Scientist: The target is a Bacillaceae protein containing a sporulation initiation phosphotransferase B C-terminal domain. The site is mostly helical, with hydrophobic side chains flanked by charged ones.

The target sequence is MSKKWTTVDLLRHARHDWLNQLQLIKANLSLDRTERAKEIMNEVIELSREESRISNLKTPNLSEYLLTYNWLKHPVKLYGKVKGESGDFSLFEDELLHTTDELCDVLNNSISGYEEYSLTVTFEPEDHRVSYTFVGNLSDQENTLEKMKNIFSTHKSMALIESYIQENKCYFEFQLTS

The starting minibinder is SEAVAALNVMIEFVQNARELGMPEEIVEDLADDAEEIAEEGAEEEPELRPSIEEARERFEEAMEDFRRRAHQ

Predicted starting complex, target first:
């Protein structure tokens, strides 16, 4: 982890993000684009609900990592998603944080061009499952996939139960076991 | 009217503000914006003043509900 945030930094960033979103909504209202303003408002609401579910995983360091990663400019964008109501992933925090950080490292060094790339970490609290979905073109897919699989094999609490690999997309789903 | 439509967007936003974790000062800034929208709208379209005032009242109700929740 290359960035450490103070509490004041976190609060200032969050306030600035809210001000920016509100200004975008107001700008569309002043241009008589009420339908667009509603779309933006709904997007903000959906994002905030997702961030709340991420905040409730009982994983303070992982949640902070997920919620602040995109504040810095990285080629790969990182997203957290929770299916259903949030739940307790505290037993797996260190492994999930290290896995996510190592994956971001590998992927950021494996992309080519200026396309926008994304890594999504999806939590399934009901079954204590986690999945990683990468979307984007990789400069050497076979080499990158090997590095990712090596990362996954390091963490004994993460048992691979499904994977899917396409040219511009890969997916790995794990059952978490204590 | 455009004023009523704008006020309705703001009402919906305030109704979600507690769940969204919006800072109180940002939500309170909307009260000034709502007043300006209502005044300008009524000046531009005086025949719509009753419907604009109705929307303004619904906005004030949303703000009162938001403020009440902040003290729980």
């Amino acid at each position: 982890m290359s960035k450490k945030w103070t509490t004041v930094d976190l609060l200032r960033h969050a306030r600035h993000d809210w001000l920016n979103q509100l200004q975008l909504i107001k700008a569309n209202l002043s241009l008589d684009r009420t339908e667009r303003a509603k779309e933006i408002m709904n997007e903000v609401i959906e994002l905030s609900r997702e961030e709340s579910r991420i905040s409730n995983l009982k994983t303070p360091n992982l949640s902070e990592y997920l919620l602040t990663y995109n504040w810095l400019k990285h080629p790969v964008k990182l997203y957290g998603k929770v299916k259903g109501e949030s739940g307790d992933f505290s037993l797996f925090e260190d492994e999930l944080l290290h896995t996510t950080d190592e994956l971001c490292d590998v992927l950021n060094n494996s992309i080519s061009g200026y396309e926008e790339y994304s890594l999504t970490v999806t939590f399934e609290p009901e079954d204590h499952r986690v999945s990683y979905t990468f979307v984007g073109n990789l400069s050497d897919q076979e080499n990158t996939l090997e590095k990712m699989k090596n990362i996954f094999s390091t963490h004994k609490s993460m048992a691979l139960i499904e994977s899917y690999i396409q040219e511009n997309k890969c997916y790995f789903e794990f059952q978490l076991t204590s | 009217s455009e004023a009523v439509a704008a006020l309705n967007v703001m009402i919906e936003f305030v109704q979600n503000a507690r769940e969204l974790g919006m800072p109180e000062e940002i939500v309170e800034d909307l009260a000034d914006d709502a007043e300006e929208i209502a005044e300008e709208g009524a000046e531009e379209e005086p025949e719509l003043r009753p419907s604009i005032e109705e929307a303004r009242e619904r906005f004030e109700e949303a703000m009162e509900d938001f403020r009440r929740r902040a003290h729980q």

Colleague: All structures and changes in binding here are computed, not measured.

Scientist: The first trial is L20W+E25K. Binder Leu20 sits against target Trp18, Ile45 and Ser48, and binder Glu25 forms a salt bridge with target Arg15. What happens?

Colleague: The pair is expected to hurt, and no reliable pose emerges. Tryptophan may be too bulky, and lysine would put a positive charge beside an arginine, but the effects can't be separated.

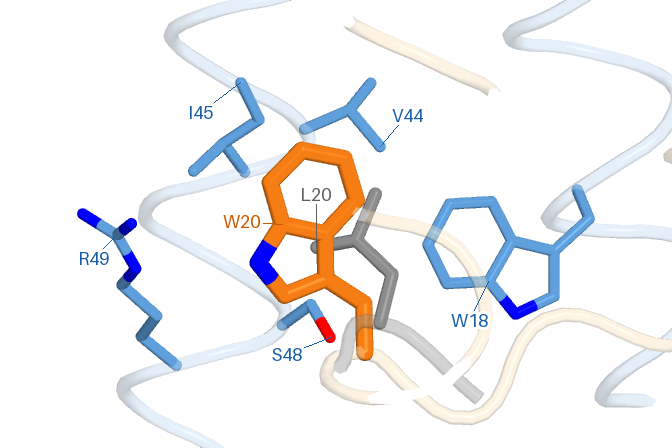
L20W near target Trp18, Ile45 and Ser48, with the old side chain gray, the new one orange and target residues blue, as in all close-ups. These views use one predicted model apiece and draw its polar contacts as dashes; the text goes by what most predictions agree on, which may be fewer bonds.

Scientist: What about V9N+L20Y? Binder Val9, on the first helix with Leu20, touches target Lys38 and Met41.

Colleague: This is expected to be a weaker binder, with its placement uncertain. Both mutations bring polar groups into hydrophobic contacts, which could be costly.

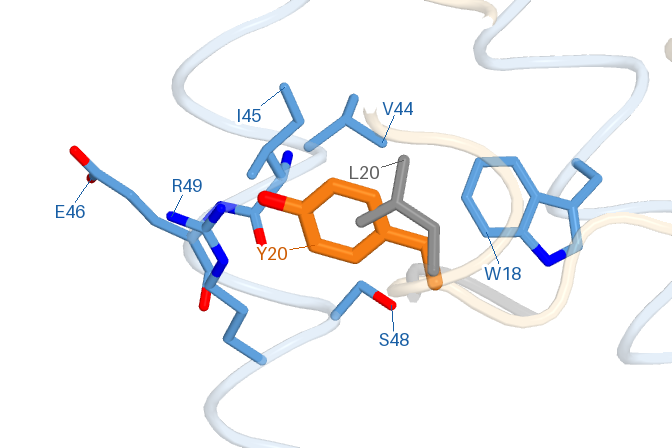
L20Y overlaid on the earlier pose, near target Trp18, Ile45 and Ser48.

Scientist: Next is E19D+M22D. Binder Glu19 pairs with target Arg49, and Met22, in the binder's loop, rests on target Trp18.

Colleague: That is predicted to weaken binding, and the model settles on no clear complex. The shorter acid might fall short of Arg49, and a carboxylate is a poor substitute for methionine against an aromatic ring.

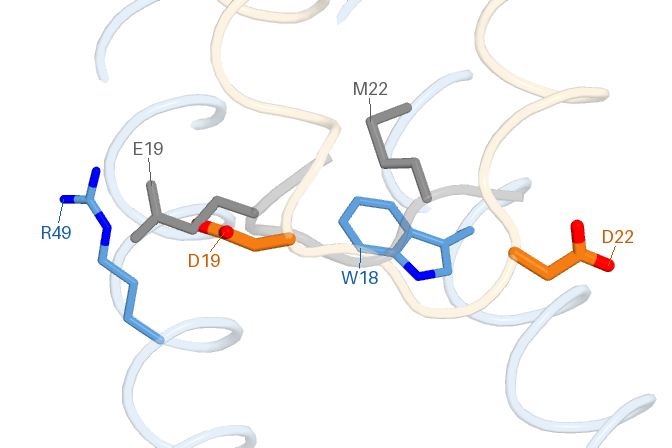
E19D+M22D overlaid on the earlier pose, with target Trp18 and Arg49.

Scientist: And M22R+P23I? Both binder loop residues lie against target Trp18.

Colleague: Together they are expected to hurt, leaving the pose in doubt. The cause could be the new charge, a loop loosened by losing proline, or both.

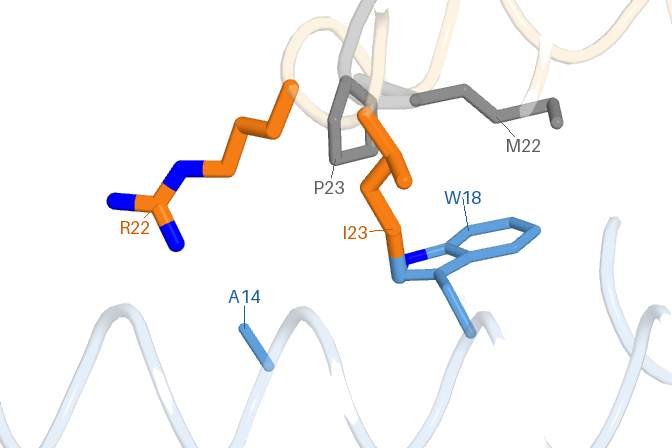
M22R+P23I beside target Ala14 and Trp18.

Scientist: Then comes E2Q+I26L. Binder Glu2 sits near the like charge of target Asp32, and Ile26, on the binder's second helix, touches target Leu19.

Colleague: This is predicted to strengthen binding and becomes the running best. Gln2 hydrogen-bonds to target Thr34, while Leu26 reaches target Trp18, Leu19 and Leu22. Some contacts elsewhere drop away, including binder Asn16's hydrogen bond to target Arg49. Either charge relief or broader packing could account for the gain.

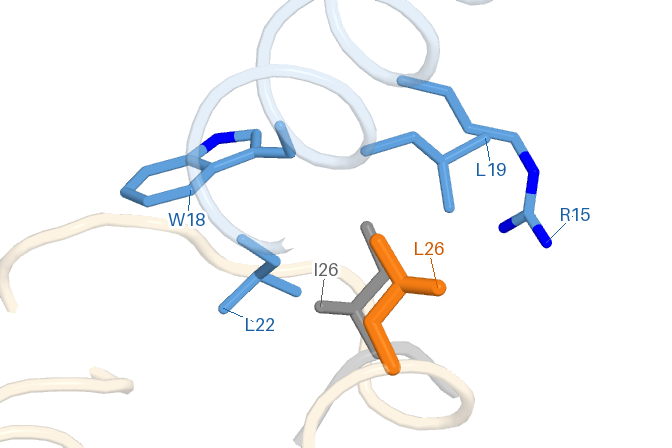
I26L among target Arg15, Trp18, Leu19 and Leu22.

Scientist: On that design, what does Q2I do? Binder Gln2 contacts target Asp32 and Thr34.

Colleague: It is expected to hurt, and no dependable pose is found. Isoleucine's side chain can't hydrogen-bond, so this polar spot probably suits it poorly.

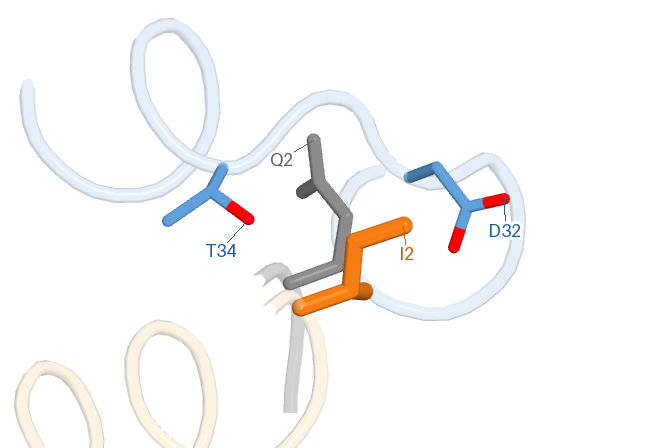
Q2I beside target Asp32 and Thr34.

Scientist: How about L26D, where the binder's leucine meets target Trp18, Leu19 and Leu22?

Colleague: Expect a weaker binder, with no trustworthy placement. Aspartate would have to give up water among hydrophobic neighbors, a likely penalty on top of the lost packing.

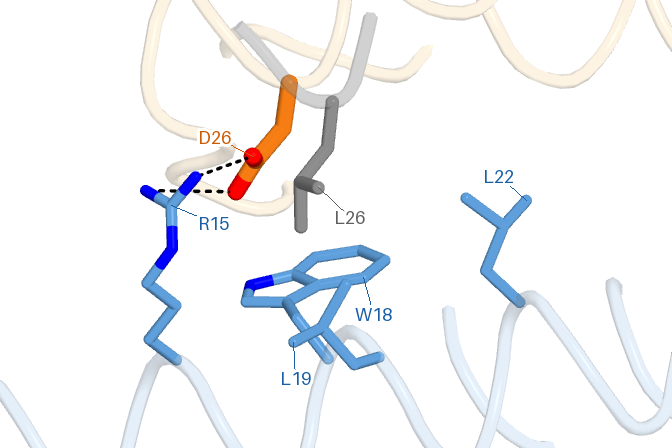
L26D among target Trp18, Leu19 and Leu22.

Scientist: P23S changes only the binder's loop proline, which leans on target Trp18. What follows?

Colleague: It is predicted to weaken binding sharply, and the pose is unresolved. Proline both restrains the backbone and lays a nonpolar ring against tryptophan. Serine does neither, which may explain it.

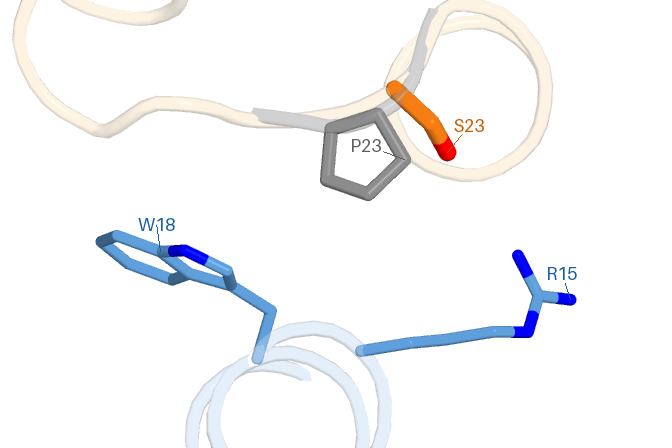
P23S near target Arg15 and Trp18.

Scientist: Q2E restores the original residue where binder Gln2 meets target Asp32 and Thr34. Does it matter?

Colleague: Predicted binding is about the same, so Gln2 stays. Glutamate also hydrogen-bonds to Thr34, despite the nearby like charge, and binder Leu20 regains contact with target Ser48. This variant is the start plus I26L alone, which points to the leucine as the main source of the earlier gain.

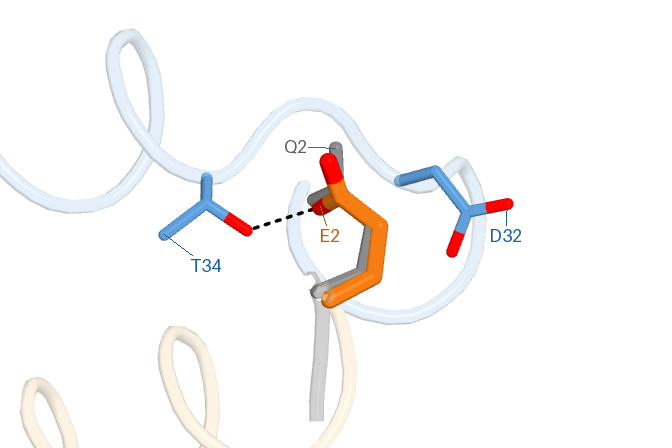
Q2E beside target Asp32 and Thr34.

Scientist: Now F13K+L20E. Binder Phe13 lies on target Leu22, Ile25 and Met41, and binder Leu20 on target Trp18 and Ile45.

Colleague: A much weaker binder is expected, and the model can't place it with confidence. Both mutations push charge into the hydrophobic middle of the interface, though their shares of the loss are unclear.

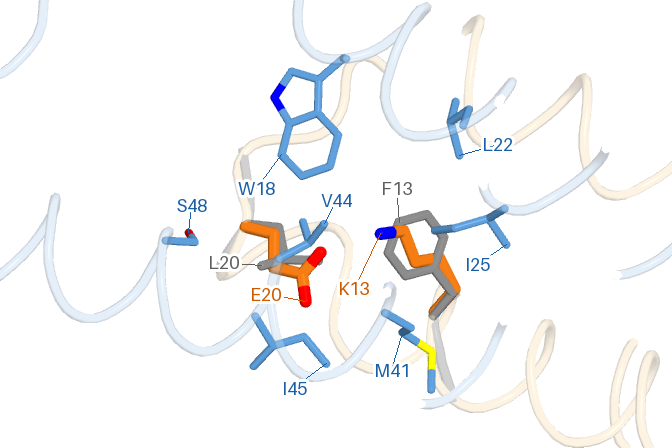
F13K+L20E overlaid on the earlier pose, with target Trp18, Leu22, Ile25, Met41 and Ile45.

Scientist: What about L20K alone, at that same contact with target Trp18 and Ile45?

Colleague: It is expected to hurt badly, again without a convincing pose. Lysine has a hydrocarbon stem, but its charged tip probably doesn't belong where leucine's compact, nonpolar end fits.

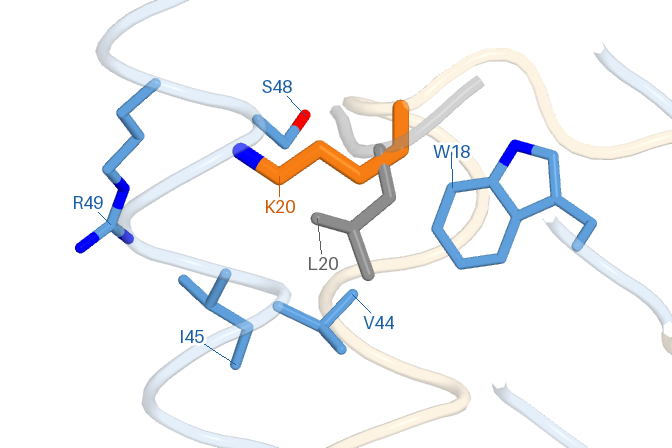
L20K overlaid on the earlier pose, near target Trp18 and Ile45.

Scientist: E25D shortens the binder acid that lies against target Arg15 and forms a salt bridge with it. How does that fare?

Colleague: It is predicted to strengthen binding greatly, giving a new running best. Asp25 keeps the bridge, binder Leu26 now touches Arg15 too, and binder Glu12 pairs with target Lys38. A shorter, less flexible acid may let the helices seat better, although the contacts don't fully explain so large a gain.

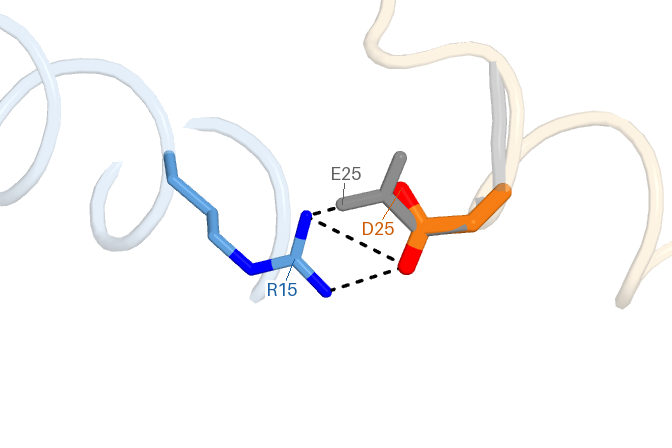
E25D beside target Arg15.

Scientist: Next, M10L+E40R. Binder Met10 only grazes target Leu29, and binder Glu40 has no consistent partner on the target.

Colleague: The pair is expected to help, and both mutations join the running best. Leu10 packs against Leu29, as binder Val9 now does, while Arg40 brushes target Ser30. Better coverage of Leu29 is a plausible reason, as is a positive charge near target Asp32, but neither mutation is tried alone.

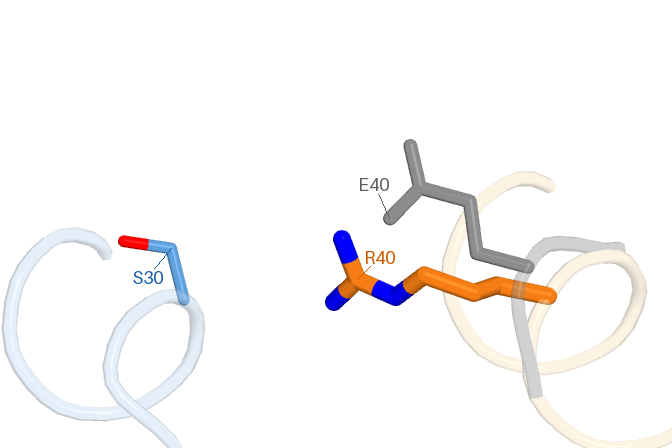
E40R near target Ser30.

Scientist: And E12Y+E19I? Binder Glu12 rests on target Met41, and binder Glu19 has its salt bridge to target Arg49.

Colleague: That is predicted to weaken binding considerably. Tyr12 reaches target Met41 and Ile45, but Ile19 only skims target Ser48. The salt bridge goes, along with binder Asn16's hydrogen bond to Arg49, which had returned in the running best. Losing that polar network may outweigh the added packing.

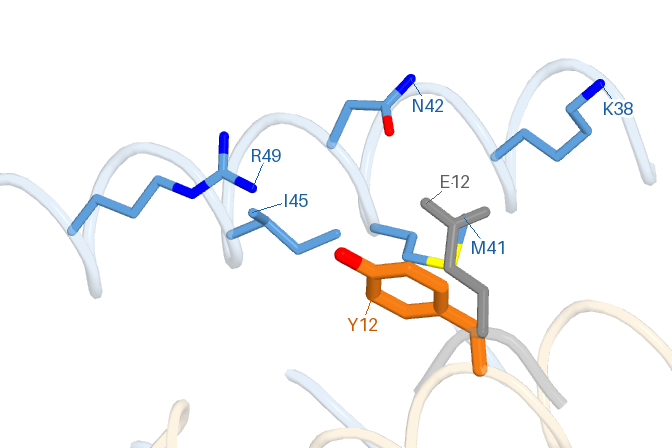
E12Y near target Lys38, Met41, Ile45 and Arg49.

Scientist: What does F13K do by itself? Binder Phe13 now touches target Trp18, Leu22, Ile25 and Met41.

Colleague: It is expected to hurt severely, and the binder has no well-defined placement. Lysine here is sufficient for a large predicted loss, probably because its charge finds no partner in the hydrophobic pocket.

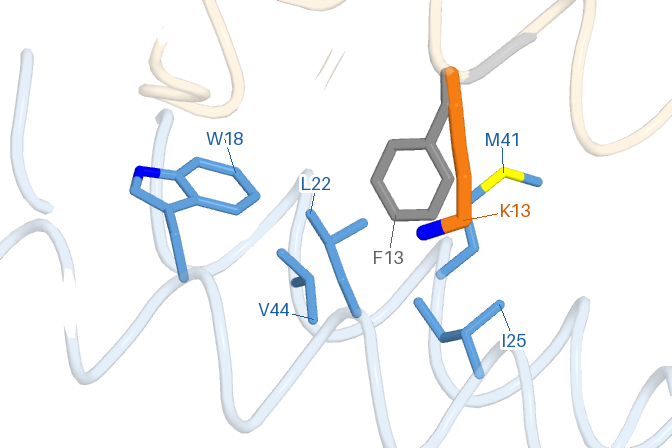
F13K overlaid on the earlier pose, among target Trp18, Leu22, Ile25 and Met41.

Scientist: Then F13R+L20A, changing that same binder phenylalanine and the leucine against target Trp18, Ile45 and Ser48?

Colleague: This is expected to be a far weaker binder, with no reliable pose. Arginine likely pays the same price as lysine, and alanine may leave a gap, but either could dominate.

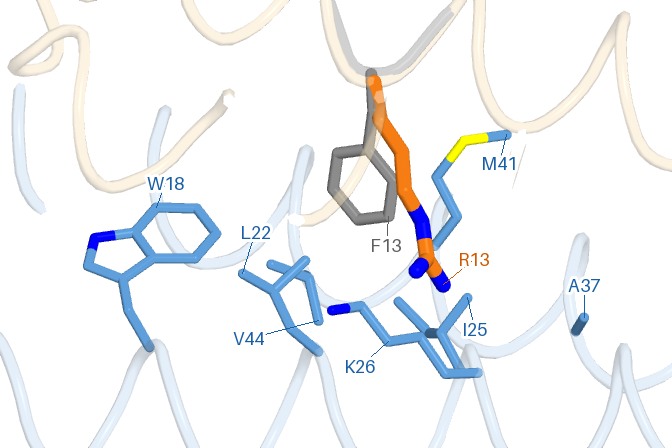
F13R overlaid on the earlier pose, among target Trp18, Leu22, Ile25 and Met41.

Scientist: E12F+E19W puts aromatic rings where the binder's glutamates meet target Met41 and Arg49. What is the result?

Colleague: It is predicted to weaken binding. Phe12 touches target Met41 and Ile45, and Trp19 lies on target Ser48 and Arg49, without a salt bridge. The binder shifts: its Val9 leaves Met41, its Leu20 leaves Ile45, and its Asn16 loses the bond to Arg49. The rings seem to gain contacts at the expense of existing ones.

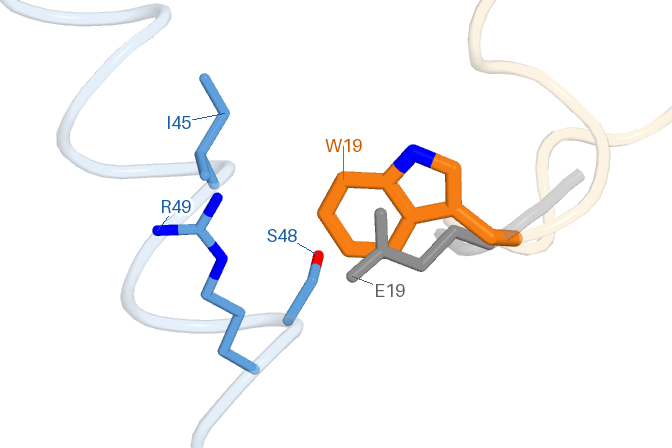
E19W near target Ile45, Ser48 and Arg49.

Scientist: How about F13L, in the pocket where binder Phe13 meets target Trp18, Leu22, Ile25 and Met41?

Colleague: It is expected to help and becomes the running best. Leu13 keeps Leu22, Ile25 and Met41 but lets go of Trp18, and binder Leu26 loses target Arg15. Lost contacts don't explain a gain, so perhaps the smaller hydrophobic side chain simply fits with less strain.

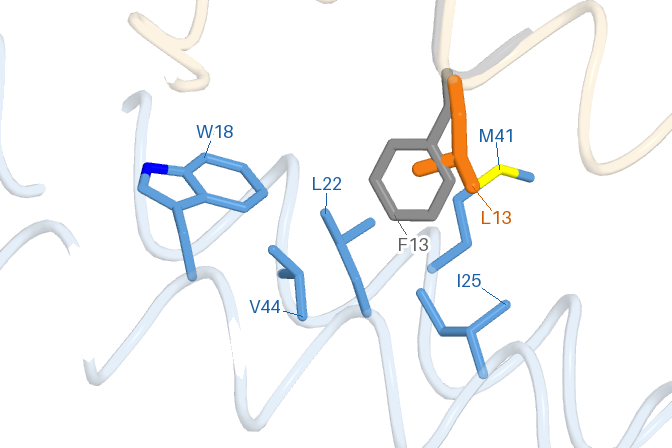
F13L among target Trp18, Leu22, Ile25 and Met41.

Scientist: Which design comes out best overall?

Colleague: The one carrying E2Q+M10L+F13L+E25D+I26L+E40R. It is expected to be a much stronger binder than the start, and its interface is modelled with confidence. In it, binder Arg40 forms a salt bridge with target Asp32 and hydrogen-bonds to the backbone of target Ser30.

Its sequence is SQAVAALNVLIELVQNARELGMPEDLVEDLADDAEEIAERGAEEEPELRPSIEEARERFEEAMEDFRRRAHQ

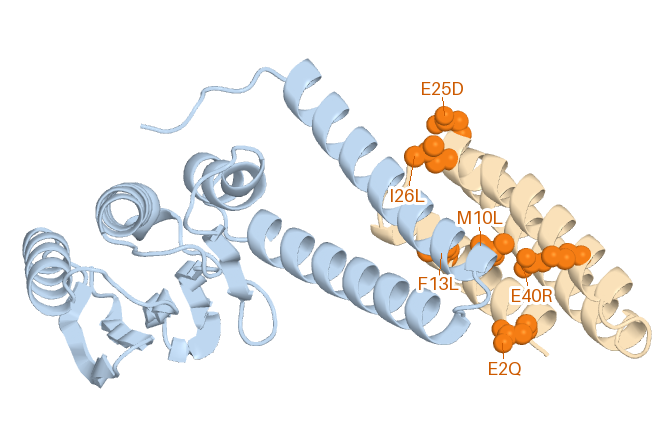
The final complex, with the target pale blue, the binder pale orange and side chains that differ from the start as orange spheres.

Scientist: So what does this target want from a binder?

Colleague: The predictions favor a core of medium-sized hydrophobic side chains. That means leucine at binder position 13 against target Leu22, Ile25 and Met41, at 20 against target Trp18 and Ile45, and at 26 against target Trp18, Leu19 and Leu22. The binder's loop covers Trp18 with Met22 and Pro23, while its Val9 and Leu10 cover target Leu29.

Around that core they favor polar partners: a short acid at binder position 25 for target Arg15, binder Glu19 and Asn16 for target Arg49, and glutamine or glutamate at position 2 for target Thr34. Binder Asp33 pairs with target Lys26 but is never varied, and the support for Leu10 and Arg40 is only joint.

The clearest things to avoid are charge at binder positions 13, 20 and 26, losing the loop proline, and a hydrophobic residue at position 2. On evidence from paired mutations only, the predictions also disfavor aromatic rings at position 20 and trading the glutamates at 12 and 19 for hydrophobic bulk.